Target, the YebG protein from Gammaproteobacteria: MAVVAKWMCDRDNSMFDSKKDADAYDKMLELGEQFSELLHRHIPGVDEAKAEEFGIFLARNKDLLAQACKGKPEVLNELISDDDKVHQLAKEA

Starting nanobody (VHH): QLQLVESGGGLVQAGGSMRLSCAASRNVRVDEVGWHRQAPGKQRELVAKIFIVSIDYADSVKGRFTISRDNTKNTVYLQMNSLKVEDTAVYYCAANDAVTFRDYWGQGTQVTVSS

Predicted complex (target, then binder):
């Protein structure tokens, strides 16, 4: 048995096989918290759990958001359509 | 790399109940996690999915099945009540990784409902 290293995201104690994966996960959660705070602060009466969910949803899709901000807002249509790839699990293995 | 292991399947009489467990190798609270099933000769179908607080069910199981998650145990459950012979299938746990969007699948657990 070899010695193996694990990396923990201290936000939720998730363990990863590499620092790169742990860092990416941590940064996604951090961004999600910021989006959630913006929603909660600027939309009176928004449910806290729904603000978190949407914040994480935005953070997962940060690359599309960045493209939209660079002058291609139509890329967000991928997130608006019923064919939302982020929420679909693959139908076949 | 996310690993998923299903358990809890077996033989059950129609009208009975059963709970499936999907143990994940890490916290999956922010991942999209779901249960799929494949009956003999049929295509694999989504049964239920959970993402943060949003839950969706296939019409065929609404009111009978409940998906839930225990983040302290990294486990997602499928509580199946009022089971029908038509629910007989191999049930798979699947997750869509929040960061990479890769799909991960368990090996499946057999559920057999006898009349």
């Amino acid at each position: 048995m070899a010695v193996v290293a694990k990396w923990m995201c201290d936000r939720d104690n998730s363990m990863f096989d590499s620092k790169k994966d742990a860092d990416a996960y941590d940064k996604m959660l951090e961004l999600g918290e910021q989006f959630s705070e913006l929603l909660h602060r600027h939309i009176p009466g928004v449910d806290e759990a729904k603000a978190e969910e949407f914040g994480i949803f935005l953070a997962r899709n940060k690359d599309l958001l960045a493209q939209a901000c660079k002058g291609k807002p139509e890329v967000l249509n991928e997130l608006i359509s019923d064919d939302d790839k982020v929420h679909q699990l693959a139908k076949e293995a | 790399q996310l690993q998923l292991v299903e358990s809890g399947g077996g033989l059950v009489q129609a009208g009975g109940s059963m709970r499936l467990s999907c143990a994940a190798s890490r916290n999956v609270r922010v991942d999209e996690v779901g249960w799929h099933r494949q009956a003999p000769g049929k295509q694999r179908e989504l049964v239920a999915k959970i993402f943060i607080v949003s839950i969706d069910y296939a019409d065929s199981v609404k009111g009978r099945f409940t998906i839930s998650r225990d983040n302290t145990k990294n486990t997602v459950y499928l509580q199946m009540n009022s089971l029908k012979v038509e629910d007989t299938a191999v049930y798979y746990c699947a997750a869509n990784d929040a960061v990479t969007f890769r799909d991960y699948w368990g090996q499946g657990t057999q559920v057999t409902v006898s009349s």

The site was mostly helical. The binder's CDR2 lay along the target stretch from A49 to R60, CDR1 reached target F16, Y25, L29, E52 and I56, and CDR3 met target A24, Y25, M28 and R60. Residues were numbered sequentially along each chain, not by an antibody scheme. Every structure, and every gain, loss or tie in binding, was computed rather than measured.

Round 1 took the starting design as parent and made V30->W, I52->Q and D97->W. Binder V30 had packed against target Y25, L29 and I56, and binder I52 against target E53 and I56, while D97 grazed target R60. One would expect this variant to bind far more weakly than the parent. No reliable pose emerged, so crowding by the tryptophans remained a guess.

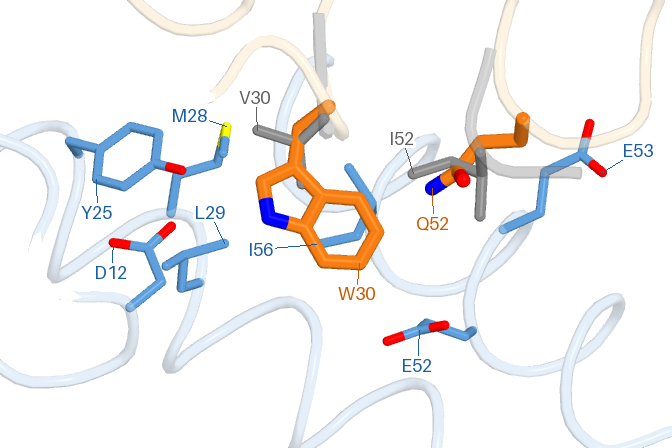
V30->W and I52->Q near target Y25, L29, E53 and I56, with old side chains gray, new ones orange and target residues blue. These views use one predicted model apiece and draw its polar contacts as dashes; some don't hold up in repeat predictions, and the text doesn't count them.

Round 2 combined R29->H, E32->R and F51->H. Binder R29 had formed a salt bridge with target E52, E32 had brushed target R60 and Q88, and F51 had rested on target E53, I56, F57 and R60. Versus the parent, the trio was predicted to bind far worse. Its placement was uncertain, but disturbing a salt bridge and a broad aromatic contact together was plausibly costly.

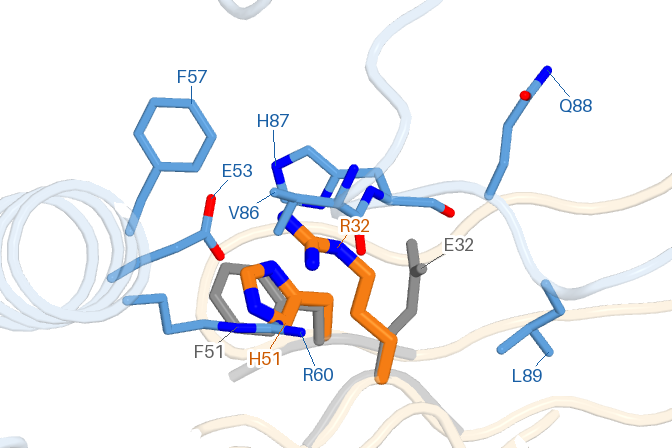
F51->H and E32->R laid onto the parent's pose, near target E53, F57, R60 and Q88.

Round 3 modeled A98->K, at a CDR3 alanine in faint contact with target M28 and R60. The edit appeared to impair predicted binding. The complex could not be placed with confidence; a long, positive side chain may have been unwelcome beside the target's arginine.

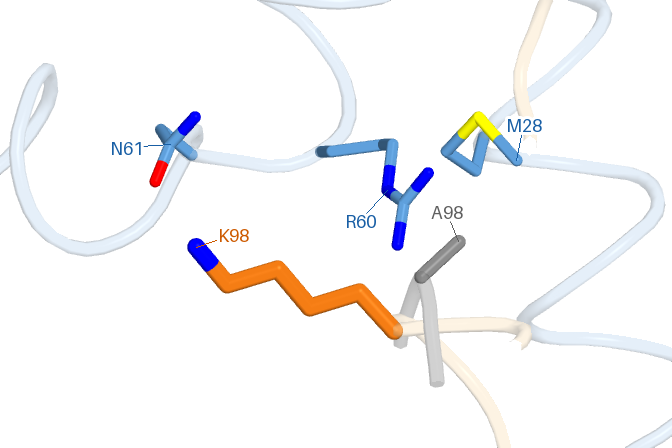
A98->K with target M28, R60 and N61.

Round 4 made V30->I, V53->W and D103->I. Binder V30 had sat on target Y25, L29 and I56, and D103 had skimmed target L89. Binder V53 had touched target A49 and K50, with a backbone hydrogen bond to target E53. With these edits present, the binder's hold was expected to loosen. All three added bulk, but no dependable pose showed whether that mattered.

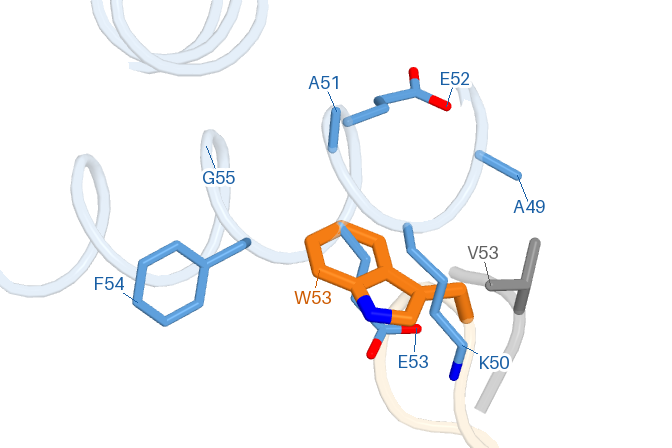
V53->W laid onto the parent's pose, beside target A49, K50 and E53.

Round 5 put A94->R, N96->Y and V99->Y into CDR3. A94 had lacked a steady partner, N96 had hydrogen-bonded to target R60, and V99 had packed against target A24, Y25 and M28. One would expect much weaker binding than the parent's. The geometry stayed unresolved, though three large side chains may have overfilled the space around the loop.

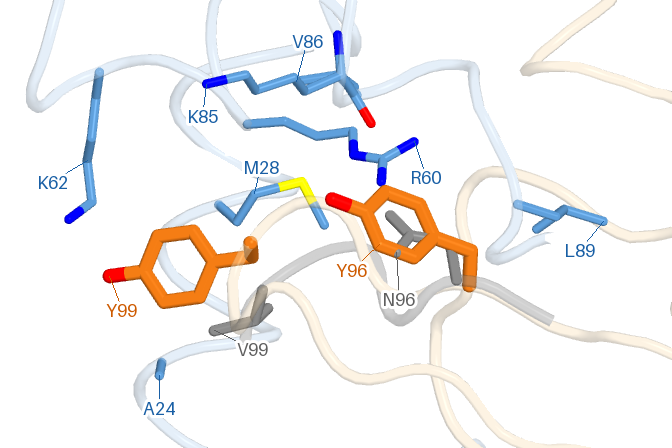
V99->Y and N96->Y laid onto the parent's pose, near target A24, M28, R60 and V86.

Round 6 tried A98->D, at the alanine that lightly touched target M28 and R60. Versus the parent, it was computed to bind worse, and it gave no trustworthy pose. Since both charges had fared poorly here, the position probably preferred a small, neutral residue.

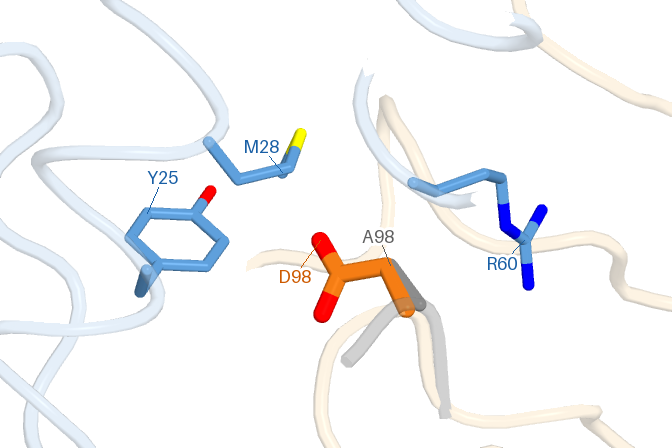
A98->D with target Y25, M28 and R60.

Round 7 modeled V30->A, E32->P and V99->I. The two binder valines had together covered target A24, Y25, M28, L29 and I56, while E32 just reached target R60 and Q88. The set appeared to leave predicted binding about unchanged, and the parent stayed. Binder A30 traded packing for a backbone hydrogen bond to target R60, P32 met target R60 and V86, and I99 kept target A24 and Y25. Gains and losses may have canceled.

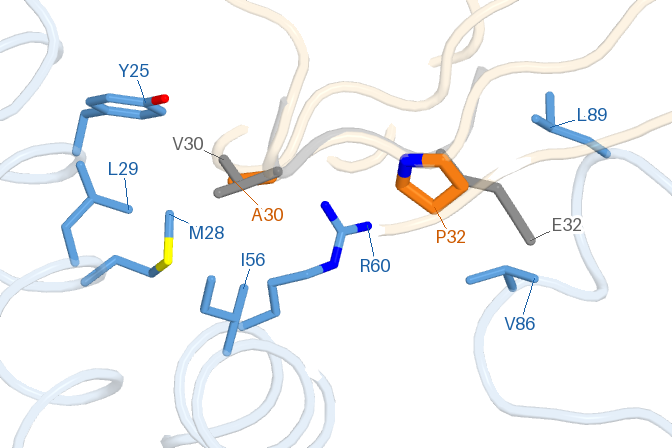
V30->A and E32->P with target Y25, L29, I56, R60 and V86.

Round 8 made D31->L, where the aspartate had only grazed target R60. With leucine there, the binder's hold was predicted to loosen sharply, and no convincing pose was found. So slight a contact did not explain the drop, although the aspartate may have shaped CDR1 or complemented the arginine's charge.

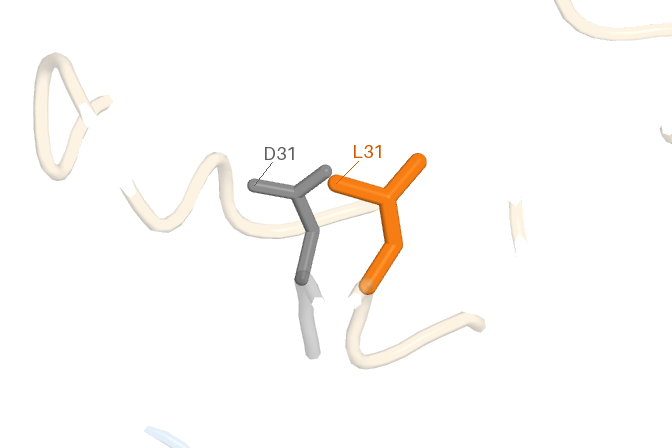
D31->L, with no target residue close enough to be drawn.

Round 9 took E32->P alone, replacing the glutamate at the fringe of target R60 and Q88. One would expect this variant to bind more tightly than the parent, and it became the new parent. P32 packed against target R60, which also gained a backbone hydrogen bond from binder V30 and a salt bridge from binder D31. The binder's framework L46 reached target L89, while V99 lost target A24 and M28. Proline restricts the backbone, and probably held CDR1 in a shape suited to the arginine.

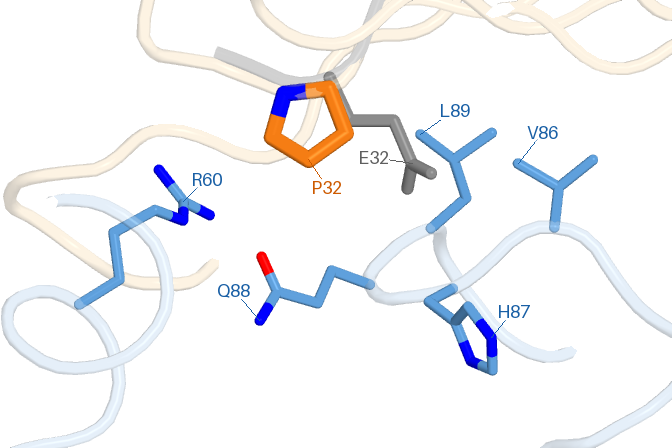
E32->P with target R60, V86, Q88 and L89.

Round 10 combined N27->Q, R29->K and V53->K. Binder N27 had brushed target D12, S14 and Y25, R29 had paired with target E52, and V53 had touched target A49 and bonded through its backbone to target E53. Versus the parent, the variant was predicted to bind far worse. Without a credible pose, the loss could not be traced to any one edit.

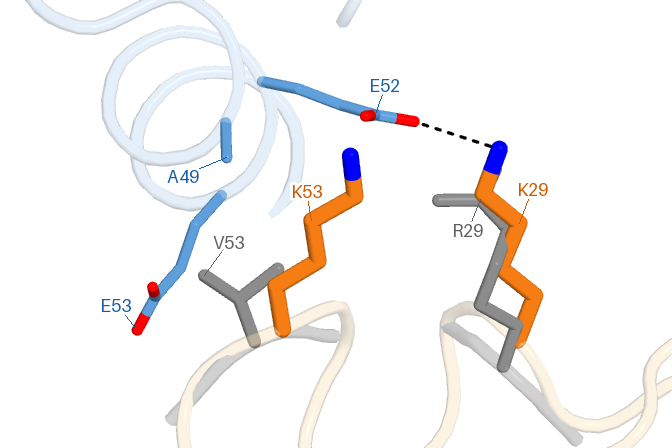
V53->K and R29->K with target A49, E52 and E53.

Round 11 modeled R29->N, K49->V and V99->M. Binder R29 had bridged to target E52, K49 had leaned on target L89, and V99 on target D21 and Y25. The edits appeared to impair computed binding. Binder N29 had no steady partner, although V49 met target V86, H87 and L89, and M99 met target A24, Y25 and M28. Binder V30 and D31 also lost their bonds to target R60, so the missing polar contacts likely outweighed the added packing.

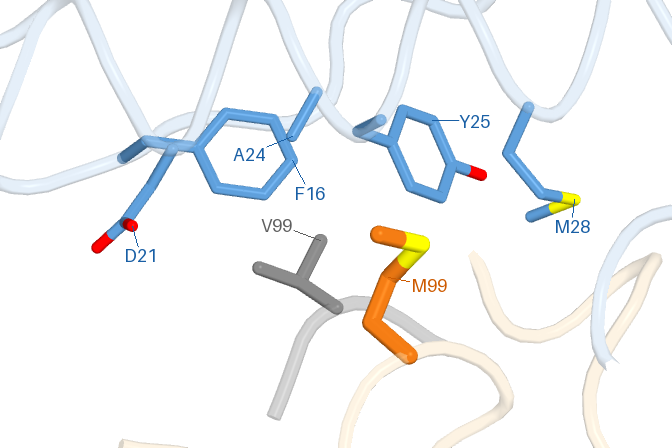
V99->M with target D21, A24, Y25 and M28.

Round 12 made I52->V, trimming one carbon from a CDR2 side chain that lay against target E53 and I56. With valine present, the binder's hold was expected to tighten, and the edit joined E32->P in the parent. V52 kept both partners. Binder N27 settled against target D12, and D103 replaced binder L46 on target L89. The local contacts did not explain the gain; perhaps the smaller residue let the binder seat more comfortably.

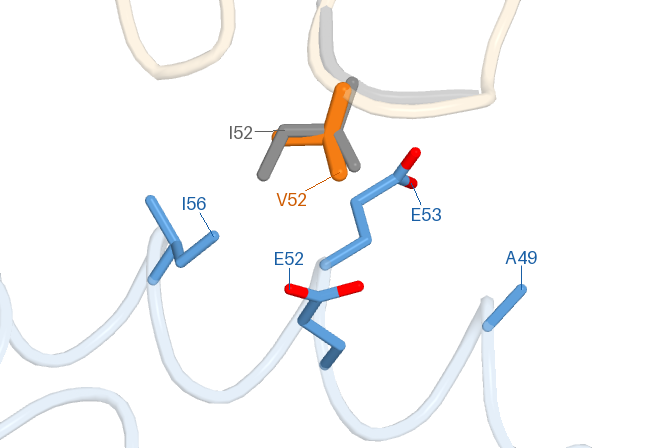
I52->V with target A49, E52, E53 and I56.

Round 13 made D97->R, V99->I and D103->N. D97 had skimmed target R60, V99 had rested on target D21 and Y25, and D103 on target L89. One would expect weaker binding than the parent's. R97 made only glancing contacts, I99 lay on target A24, Y25 and M28, and N103 hydrogen-bonded to the backbone of target Q88. Binder R26 left target S14 and F16 for M15 and came near target K6, where like charges may have repelled.

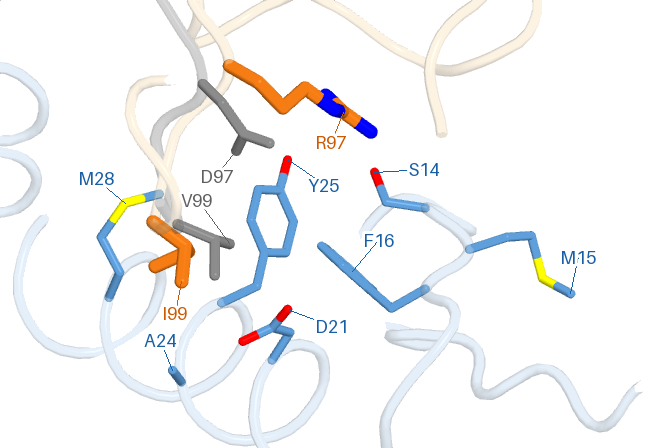
V99->I and D97->R with target M15, F16, A24, Y25 and M28.

Round 14 tested F51->S, at the ring spanning target E53, I56, F57 and R60. Versus the parent, it was predicted to bind far worse. The serine made no lasting contact, and the pose shifted, bringing binder V52 and V53 onto target F57. The phenyl ring had probably anchored CDR2 on the helix, across a surface that a small polar residue could not cover.

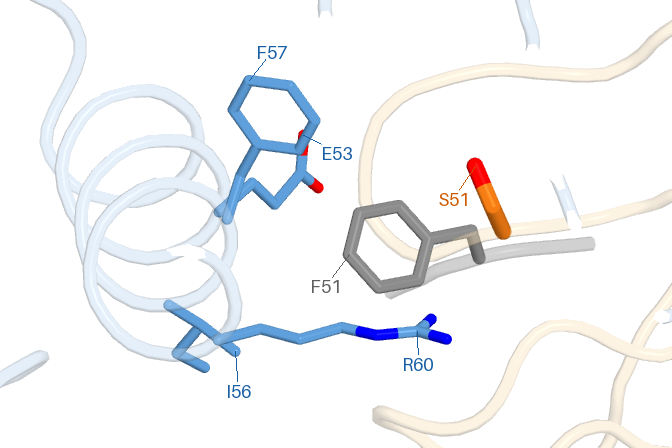
F51->S with target E53, I56, F57 and R60.

Round 15 modeled V99->F, at the valine touching target D21 and Y25. The edit appeared to weaken predicted binding. F99 reached target F16, A24 and Y25, but the binder moved, its R26 losing target S14 and its V30 exchanging target L29 for M28. The ring seemed to fit only at the expense of CDR1's seating.

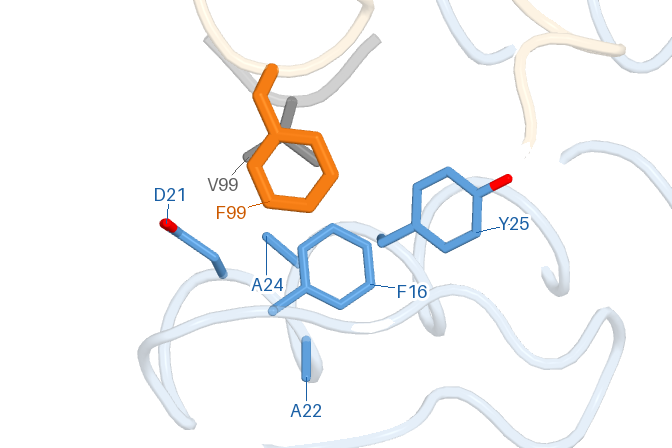
V99->F with target F16, D21, A24 and Y25.

Round 16 made A94->L, at a binder position with no consistent target contact. With leucine present, the hold was expected to stay about the same, and the parent was kept. L94 reached target L89, and A98 gained a backbone hydrogen bond to target R60 as binder V30 lost its own. Binder R26 and N27 also gave up contacts, suggesting a roughly even exchange.

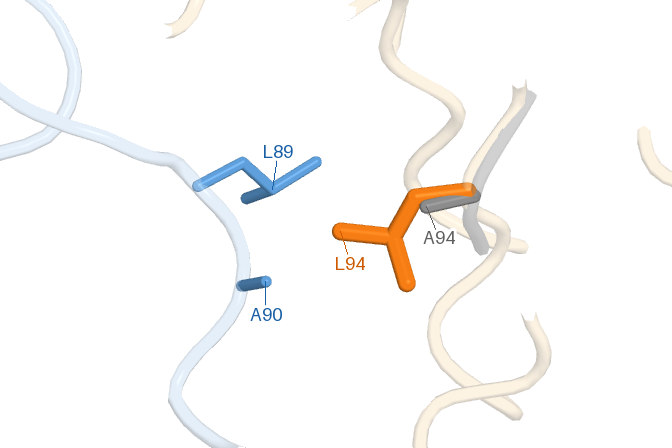
A94->L with target L89 and A90.

Round 17 combined R29->K, D31->L and F51->I. Binder R29 and D31 had formed salt bridges with target E52 and R60 respectively, and F51 had covered target E53, I56, F57 and R60. One would expect this variant to bind far more weakly than the parent. It had no reliable pose, but the loss agreed with the single edits at binder positions 31 and 51.

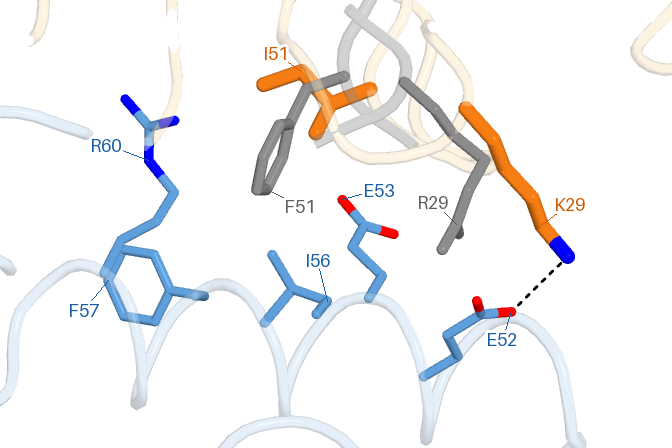
F51->I and R29->K with target E52, E53, I56, F57 and R60.

Round 18 made R29->Y, S54->T and F101->L. Binder R29 had paired with target E52, S54 had hydrogen-bonded to target K50 and E53, and F101 had lain against target R60. Versus the parent, the set was predicted to bind better, and all three edits were kept. Binder Y29 both hydrogen-bonded to target E52 and packed against it, T54 preserved the serine's bonds, and L101 only grazed target R60. Binder V30 gained target M28, and L46 took over from D103 on target L89. Tyrosine's ring and hydroxyl may have made up for the salt bridge, but no edit could be credited alone.

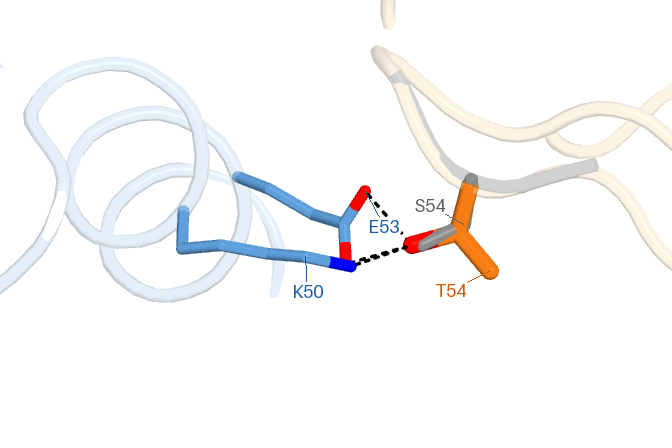
S54->T with target K50 and E53.

The best design of the series carried R29->Y, E32->P, I52->V, S54->T and F101->L. It ranked far above the start in predicted binding, with moderate confidence in the modeled interface.

Final nanobody: QLQLVESGGGLVQAGGSMRLSCAASRNVYVDPVGWHRQAPGKQRELVAKIFVVTIDYADSVKGRFTISRDNTKNTVYLQMNSLKVEDTAVYYCAANDAVTLRDYWGQGTQVTVSS

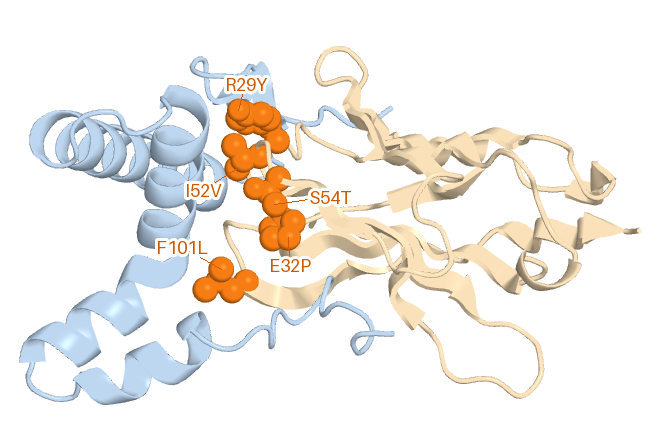
The whole final complex, with the target pale blue, the binder pale orange and the side chains that differ from the start as orange spheres.

Overall, the predictions favored a binder that surrounded target R60, using proline at 32, aspartate at 31, the backbone of V30, hydrogen bonds from N96 and a small, neutral residue at 98. Along the same target helix they favored an aromatic anchor at binder 51, compact valines at 52 and 53, and a small hydroxyl side chain at 54 for target K50 and E53. Binder 29 did best with arginine or tyrosine reaching target E52. Valines at binder 30 and 99 suited the surface around target Y25, while binder R26, N27, L46 and K49 lined the edges of the site.

The predictions disfavored serine in place of binder F51, leucine in place of D31, either charge at 98 and phenylalanine at 99. Bulky residues at binder 30, 53 and 96 also fared poorly, though they were tried only in combinations. Extra packing brought no predicted benefit when it came with the loss of CDR1's bonds to target R60.